A leucine on a short loop between two strands sits at the centre of the binding site on this chalcone isomerase domain-containing protein from Pseudomonadaceae. Flanked by a tyrosine and a second leucine, it forms a hydrophobic ridge, while nearby helices present charged side chains.

The target sequence is: MKPLALFMTLILALPATASPSSLTLFGEGTASYLLVRVYDARLYAPAQTPVDRLLDQHTPRRLSLEYRVAIDRADIETAAWRTLERQHDSTRLAALRPAIDQLHGAMQSVQPGDRYLLEYQGDGTLELYFNEQPVIRLQNPELAEVYFGIWLGEPPLSPRLRAQLIGRR

The starting design, a minibinder of 71 residues, is: MKIKLTIEQGEKLAKELVKETKKFGHTLEEAKKNSKELAFSLLEGEYGNPSVFSDENVDLVEKIYLEILNQ

Modelled complex:
């Protein structure tokens, strides 16, 4: 079988490294549903990024969510899929489904105070953190465009939250 | 695109609103007091498109919601 304990040492530690340009707070708001505040959201991007470039494959960006209520993972996934299905045709979503399922499979239910951080490096690298711990890393610039589009695309998950995330420019 | 809800669609949404507002801990009194804002929020969550949660559609869902709550 393959001799190669040697292979282990090589794989581990190649940081792709490109330091992204520094990200600054672009906008922030609170997601509400049925008059319950669900989470606080903060969008970070390079200073002076035009709004119409926020989903560009070369634009690094970070979205942090700090939850105020308990939400089951299944409900997080349902809200995401409902939004994605309104934004994209079924052919595009079918092509992305394996990657979306990987991302969702790395998620867990949240309690008040839990934090998700979604980060796109601008080079195809999409990472999800839960309470500052990395839980998945994917190389998929199209997924990064599509998934950030839940908050920033048209029609978004919440038009009010989108306006708060981008409207202070 | 502008969407106008049918009465049947409004009834289905109002029944869902009753279920969802109970799930999220609203009392009967809070639900009646905040009925318009709750109907708006349900439609925003279901559709995410401002043209769908127009005043006409929100008013339809709210009206049926209040009818159910007052039974």
């Amino acid at each position: 079988m393959k001799p190669l304990a040697l292979f282990m040492t090589l794989i581990l530690a190649l940081p792709a490294t490109a330091s992204p340009s520094s990200l600054t707070l672009f906008g922030e708001g609170t997601a509400s549903y049925l008059l319950v505040r669900v989470y606080d959201a903060r969008l970070y991007a390079p200073a002076q990024t035009p709004v119409d470039r926020l989903l560009d494959q070369h634009t690094p960006r970070r979205l942090s969510l700090e939850y105020r209520v308990a939400i089951d993972r299944a409900d997080i996934e349902t809200a995401a899929w409902r939004t994605l299905e309104r934004q994209h045709d079924s052919t595009r979503l079918a092509a992305l489904r394996p990657a979306i399922d990987q991302l969702h499979g790395a998620m867990q239910s949240v309690q008040p105070g839990d934090r998700y951080l979604l980060e796109y490096q601008g080079d195809g690298t999409l990472e999800l953190y839960f309470n500052e711990q990395p839980v998945i890393r994917l190389q998929n610039p199209e997924l990064a465009e599509v998934y950030f589009g839940i908050w920033l695309g048209e029609p978004p998950l919440s038009p009010r939250l989108r306006a708060q995330l981008i409207g202070r420019r | 695109m502008k969407i106008k809800l049918t009465i049947e669609q409004g009834e289905k949404l109002a029944k869902e609103l009753v279920k969802e507002t109970k799930k999220f801990g609203h009392t009967l009194e809070e639900a009646k007091k905040n009925s318009k804002e709750l109907a708006f929020s349900l439609l925003e969550g279901e559709y995410g498109n401002p043209s769908v949660f127009s005043d006409e559609n929100v008013d339809l869902v709210e009206k049926i919601y209040l009818e159910i709550l007052n039974q």

All structures and binding outcomes described here are computed, and none has been measured.

In the starting model, binder F24 in helix 1 lies against target Y33, L34 and V36. From binder helix 2, L38 covers target L34 and L35, while binder H26 and S41 form hydrogen bonds to the backbone of L34. Binder residues 45 to 47, at the end of helix 2, offer their backbone to target R86. Salt bridges join binder K23 to target D75 and binder E46 to target R82. Each step introduces one or more mutations into the template, the best binder so far, and is judged against it.

The first step, F24->E, greatly reduces predicted binding. The ring that covers target Y33, L34 and V36 gives way to a carboxylate, and the binder can no longer be placed reliably. Burying a charge against these largely nonpolar side chains probably costs hydration with little return.

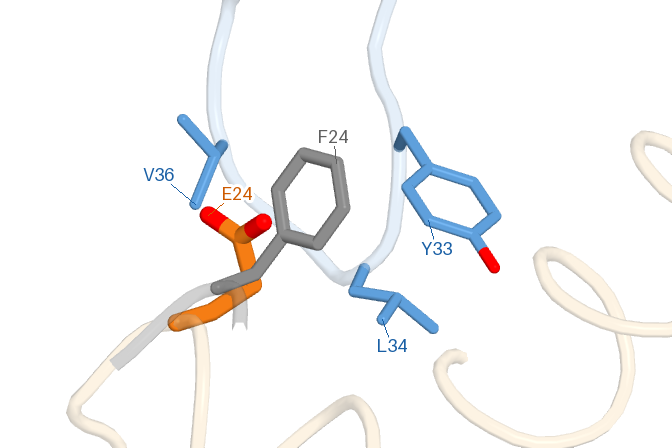
Binder F24->E beside target Y33, L34 and V36, with the old side chain gray, the new one orange and target residues blue. In every panel, a dashed line is a polar contact in that particular model; the description keeps to bonds found in a majority of the models.

With E20->I/F24->L/G48->D, predicted binding is sharply reduced, and no dependable pose emerges. Leucine keeps binder position 24 hydrophobic but offers the ridge less surface. In the template, binder E20 only grazes target Y33 and L34, and loop residue G48 lies loosely by target R86, P155, P156 and P159. Any of the three mutations could be responsible.

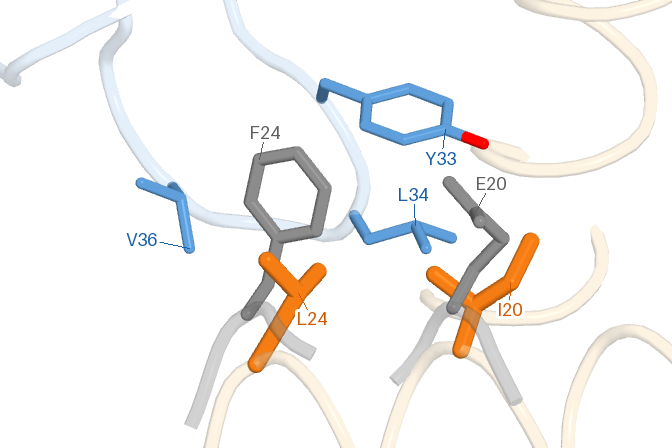
Binder F24->L and E20->I with target Y33, L34 and V36.

F24->K leaves predicted binding greatly reduced. The aromatic contact with target Y33, L34 and V36 is removed, and the binder's position becomes uncertain. Since both charges fare badly here, the likely problem is charge on a hydrophobic patch, whatever its sign.

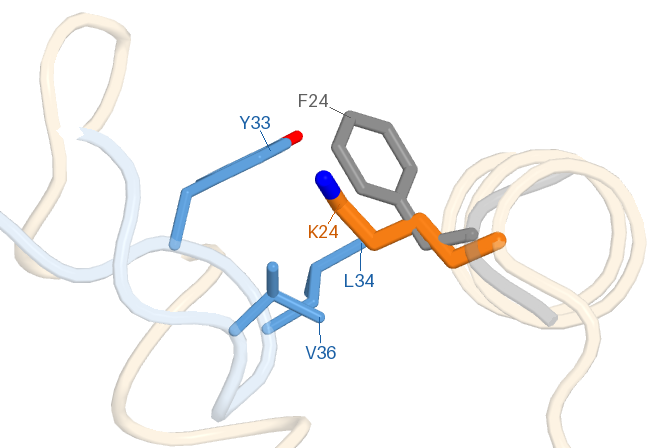
Binder F24->K, overlaid on the template's pose, with target Y33, L34 and V36.

Predicted binding is much reduced by L38->V/G48->I/P50->E, which yields no convincing complex. Valine shortens the side chain that reaches target L34 and L35, and isoleucine adds bulk to the binder loop near target R86. Binder P50 has no steady target contact but may shape that loop. These effects cannot be separated.

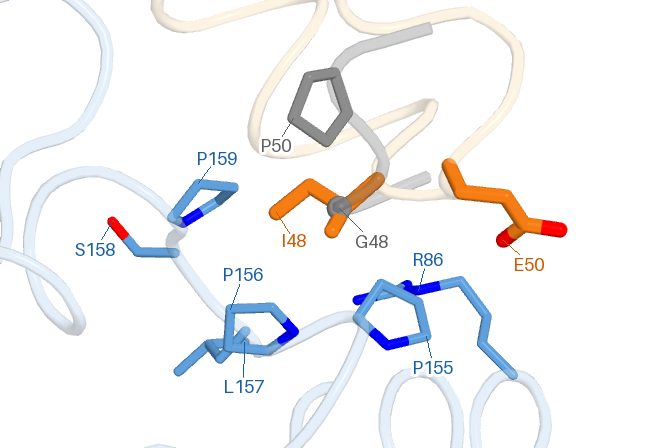
Binder G48->I and P50->E with target R86 and P155 through P159.

E46->F greatly improves predicted binding. At the end of binder helix 2, the salt bridge to target R82 is exchanged for packing against the same arginine, and the backbone hydrogen bond to target R86 remains. An exposed ion pair often gains little because water competes for both partners, so a ring resting on arginine's flat head or aliphatic stem may be the better match. This variant becomes the template.

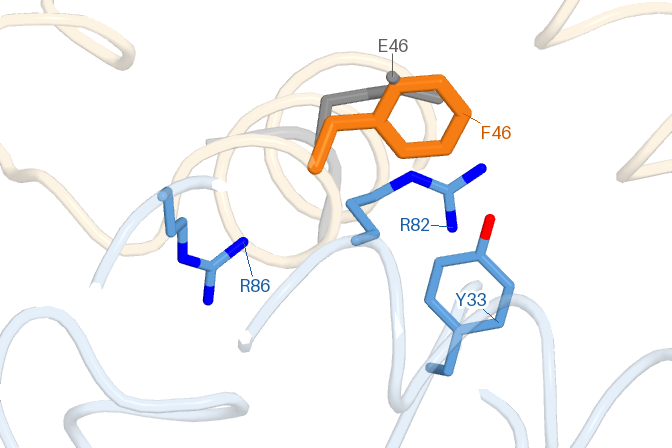
Binder E46->F with target Y33, R82 and R86.

After Y47->R, predicted binding is reduced. The residue trades its backbone hydrogen bond to target R86 for packing against target Y33, and the binder shifts. Binder H26 now meets target L35, and binder E37 and F40 reach target R160. These gains apparently fail to repay the loss of binder K23's salt bridge to target D75 and of binder F46's contacts with target R82 and R86.

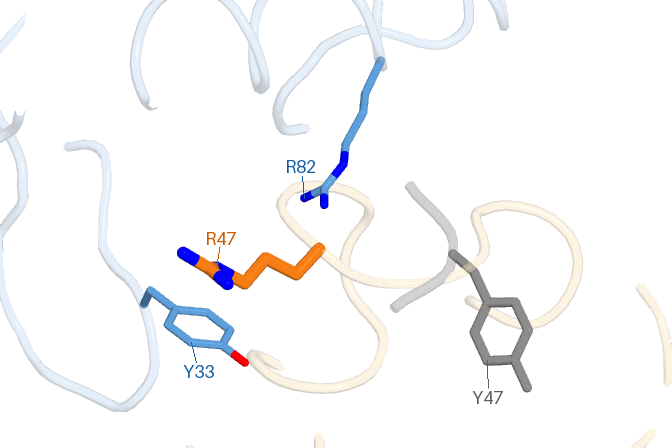
Binder Y47->R with target Y33 and R82, the template overlaid on the variant's pose.

The mutation G45->A improves predicted binding and is carried forward. The backbone hydrogen bond to target R86 persists, and the added methyl group rests against target Y33. Alanine also favors a helix more than glycine does, so the gain may combine new packing with a steadier end to helix 2.

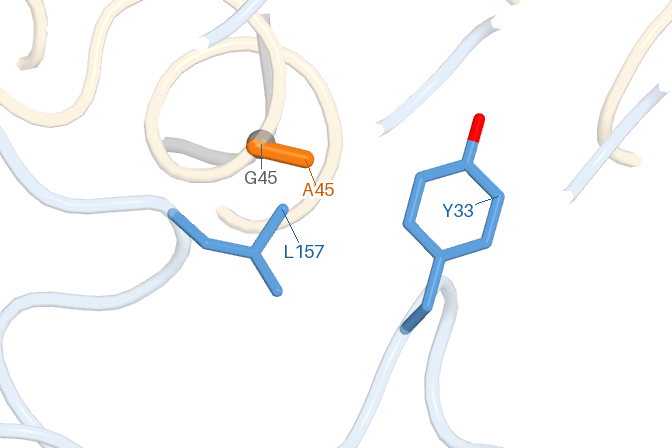
Binder G45->A with target Y33 and L157.

L38->F reduces predicted binding. Phenylalanine contacts target L34 and L35 just as leucine does, and binder E20 even gains packing against target Y33. The contacts do not explain the decline, though a rigid ring may fit the two leucines less well.

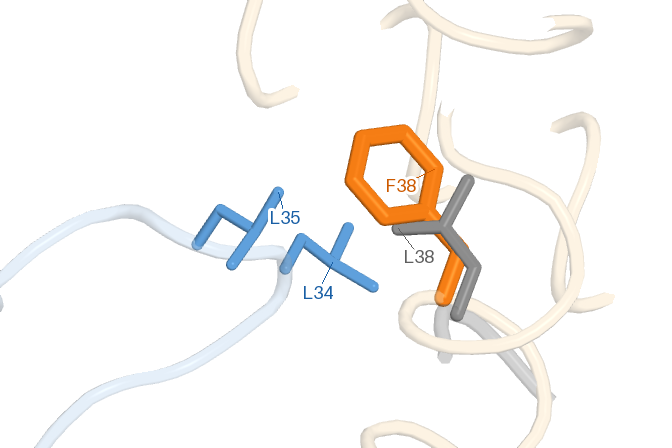
Binder L38->F with target L34 and L35.

Together, E20->K/H26->R/E44->D greatly reduce predicted binding and leave the pose unresolved. All three positions make polar contacts in the current template. Binder E20 forms a hydrogen bond to target Y33, binder H26 forms one to the backbone of target L34, and binder E44 pairs with target R160 while lying against target P159. Changes in charge or reach could disturb any of these.

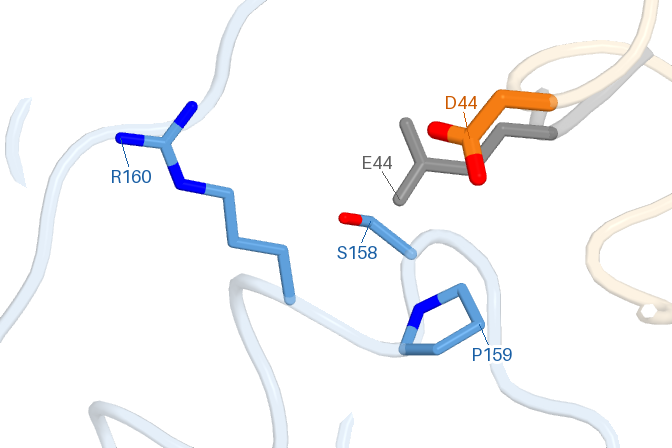
Binder E44->D with target S158, P159 and R160.

With F24->M, predicted binding is essentially unchanged, and the template keeps phenylalanine. Methionine still covers target Y33, L34 and V36 but misses target I71, which the ring reaches in this template. Meanwhile binder L17 and L42 gain contact with target L34. A flexible hydrophobic chain seems to be an adequate substitute when its neighbors share the packing.

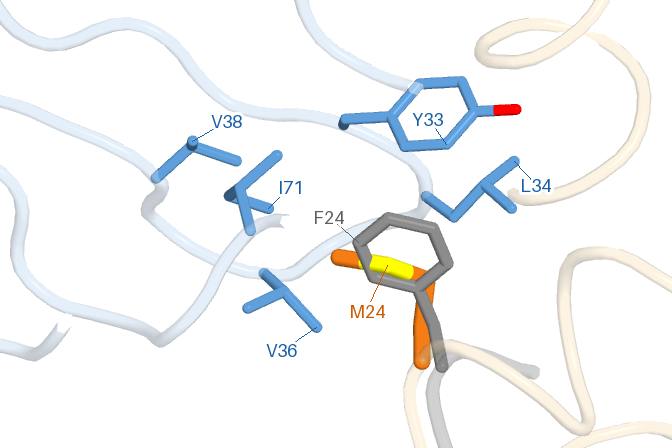
Binder F24->M with target Y33, L34, V36, V38 and I71.

Predicted binding is strongly reduced by Y47->E. Glutamate keeps this position's backbone hydrogen bond to target R86, but neighboring binder F46 loses its own. Arginine at position 47 also costs F46 that bond, which suggests that tyrosine helps hold the end of the helix in a shape that R86 can engage.

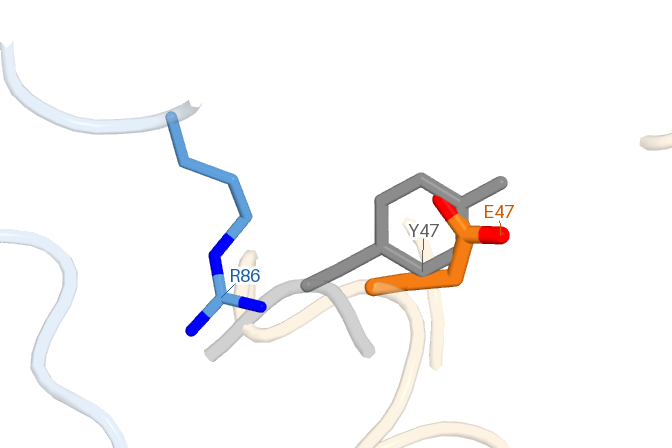
Binder Y47->E with target R86.

The step K23->E/E37->M/G48->E greatly reduces predicted binding, with no trustworthy placement of the binder. It puts a like charge where binder K23 pairs with target D75, alters a side chain lying on target L35, and replaces the loop glycine near target R86. Repulsion and crowding are both plausible, but neither is tested alone.

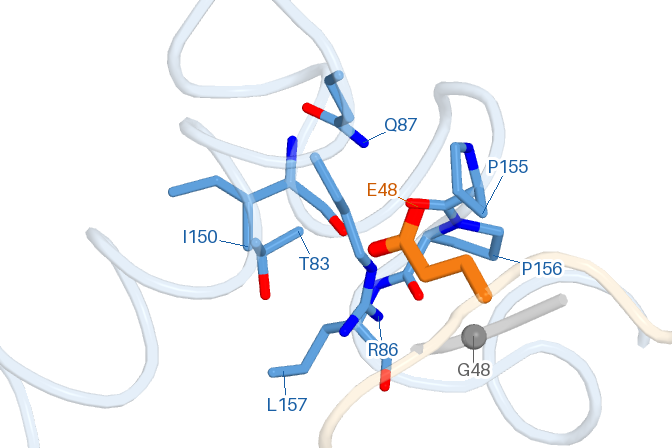
Binder G48->E, overlaid on the template's pose, with target residues including R86, P155 and P156.

F53->Y leaves predicted binding about the same and is not retained. This binder loop position goes from having no steady target contact to brushing target P159. The added hydroxyl is probably too peripheral to matter.

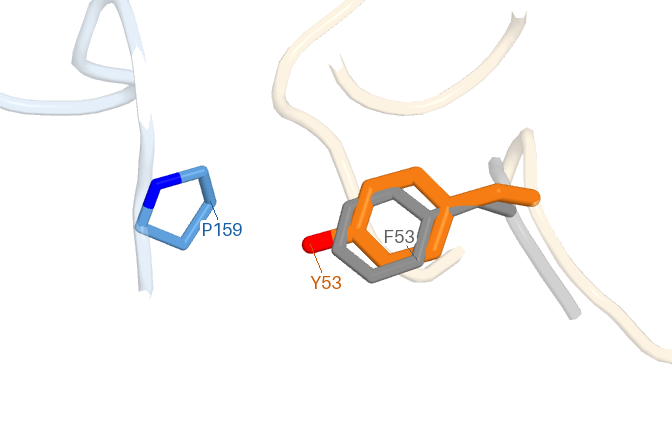
Binder F53->Y with target P159.

For T21->L/L38->F/E44->N, predicted binding is severely reduced, and the model settles on no reliable arrangement. Binder T21, which only skims target L34, grows larger, and binder E44, beside target P159, loses the charge that pairs with target R160. L38->F is already unfavorable alone, so the other mutations probably add to its cost.

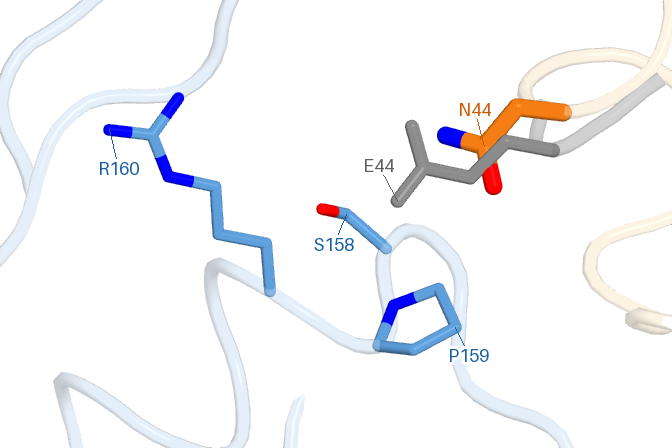
Binder E44->N with target S158, P159 and R160.

A45->D greatly reduces predicted binding. Aspartate still touches target Y33 and gains a salt bridge to target R82, but the backbone hydrogen bond moves from target R86 to R82. The new ion pair seems a poor exchange for the R86 bond and a nonpolar methyl beside the tyrosine.

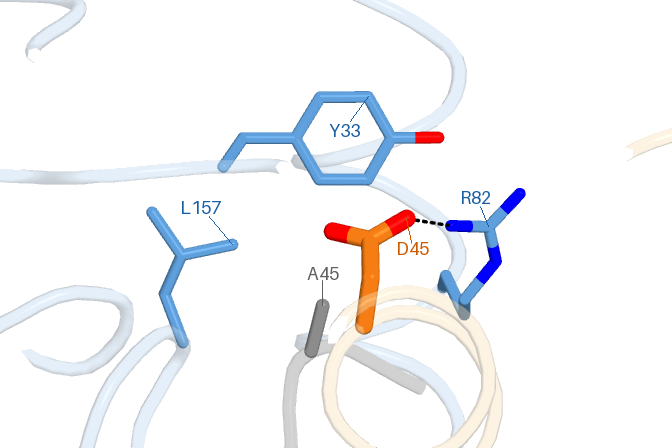
Binder A45->D with target Y33, R82 and L157.

Under L38->Q, predicted binding is much reduced. Glutamine touches target L34 and L35 as leucine does, so the contacts alone give no explanation. The likely penalty is a polar amide held against side chains that cannot satisfy its hydrogen bonds.

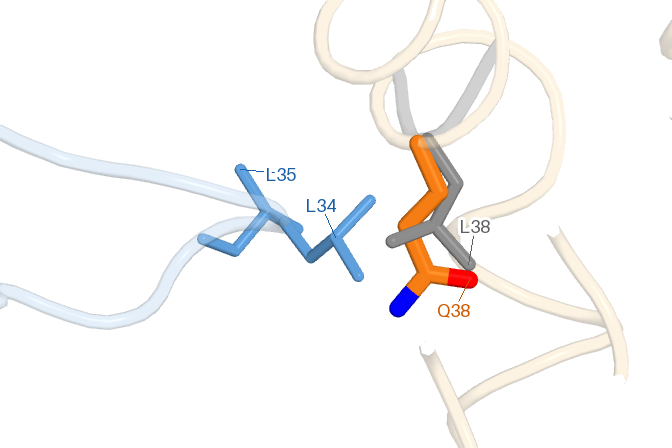
Binder L38->Q with target L34 and L35.

I3->V/E20->D/F24->W improves predicted binding, and all three mutations enter the template. Tryptophan keeps the contacts with target Y33, L34, V36 and I71 and extends them to target V38. Binder D20 preserves the hydrogen bond to target Y33 and also packs against it, while binder position 3 has no steady target contact before or after. The broader ring is an attractive explanation, but its share of the gain is not isolated.

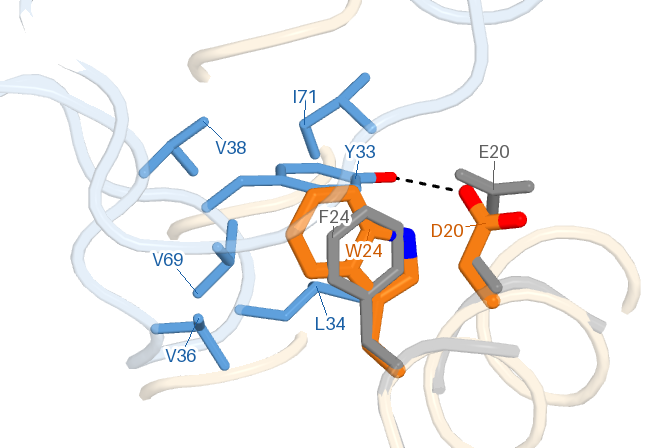
Binder F24->W and E20->D with target Y33, L34, V36, V38, V69 and I71.

The best design overall carries I3->V/E20->D/F24->W/G45->A/E46->F. Its predicted binding is greatly improved over the start, and its interface is modelled with confidence.

Its sequence is: MKVKLTIEQGEKLAKELVKDTKKWGHTLEEAKKNSKELAFSLLEAFYGNPSVFSDENVDLVEKIYLEILNQ

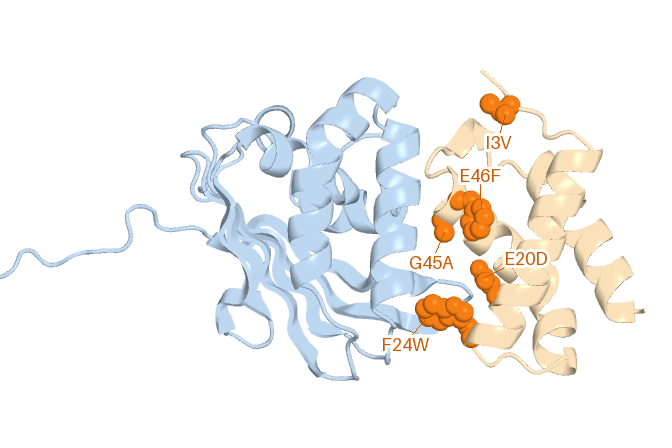
The whole final complex, with the target pale blue, the binder pale orange and side chains that differ from the start as orange spheres.

The predictions favor a binder that surrounds the target's ridge, Y33 to V36, with well-fitted hydrophobic side chains. Binder position 24 needs a large nonpolar residue: phenylalanine and methionine perform alike, and tryptophan appears in the best design. Position 38 prefers leucine to either a ring or an amide. Around this core, the best design keeps hydrogen bonds from binder D20 to target Y33 and from binder H26 and S41 to the backbone of target L34, plus the salt bridge from binder K23 to target D75, though none of these is tested alone.

At the end of binder helix 2, the predictions favor alanine at 45 against target Y33, phenylalanine at 46 against target R82, and tyrosine at 47, with all three backbones bonded to target R86. Charged residues at binder positions 24, 45 and 47 are best avoided, and replacing binder G48 calls for caution, although that evidence comes only from combined mutations. Despite the arginines on this part of the target, predicted binding benefits more from nonpolar packing and intact backbone hydrogen bonds than from added acidic side chains.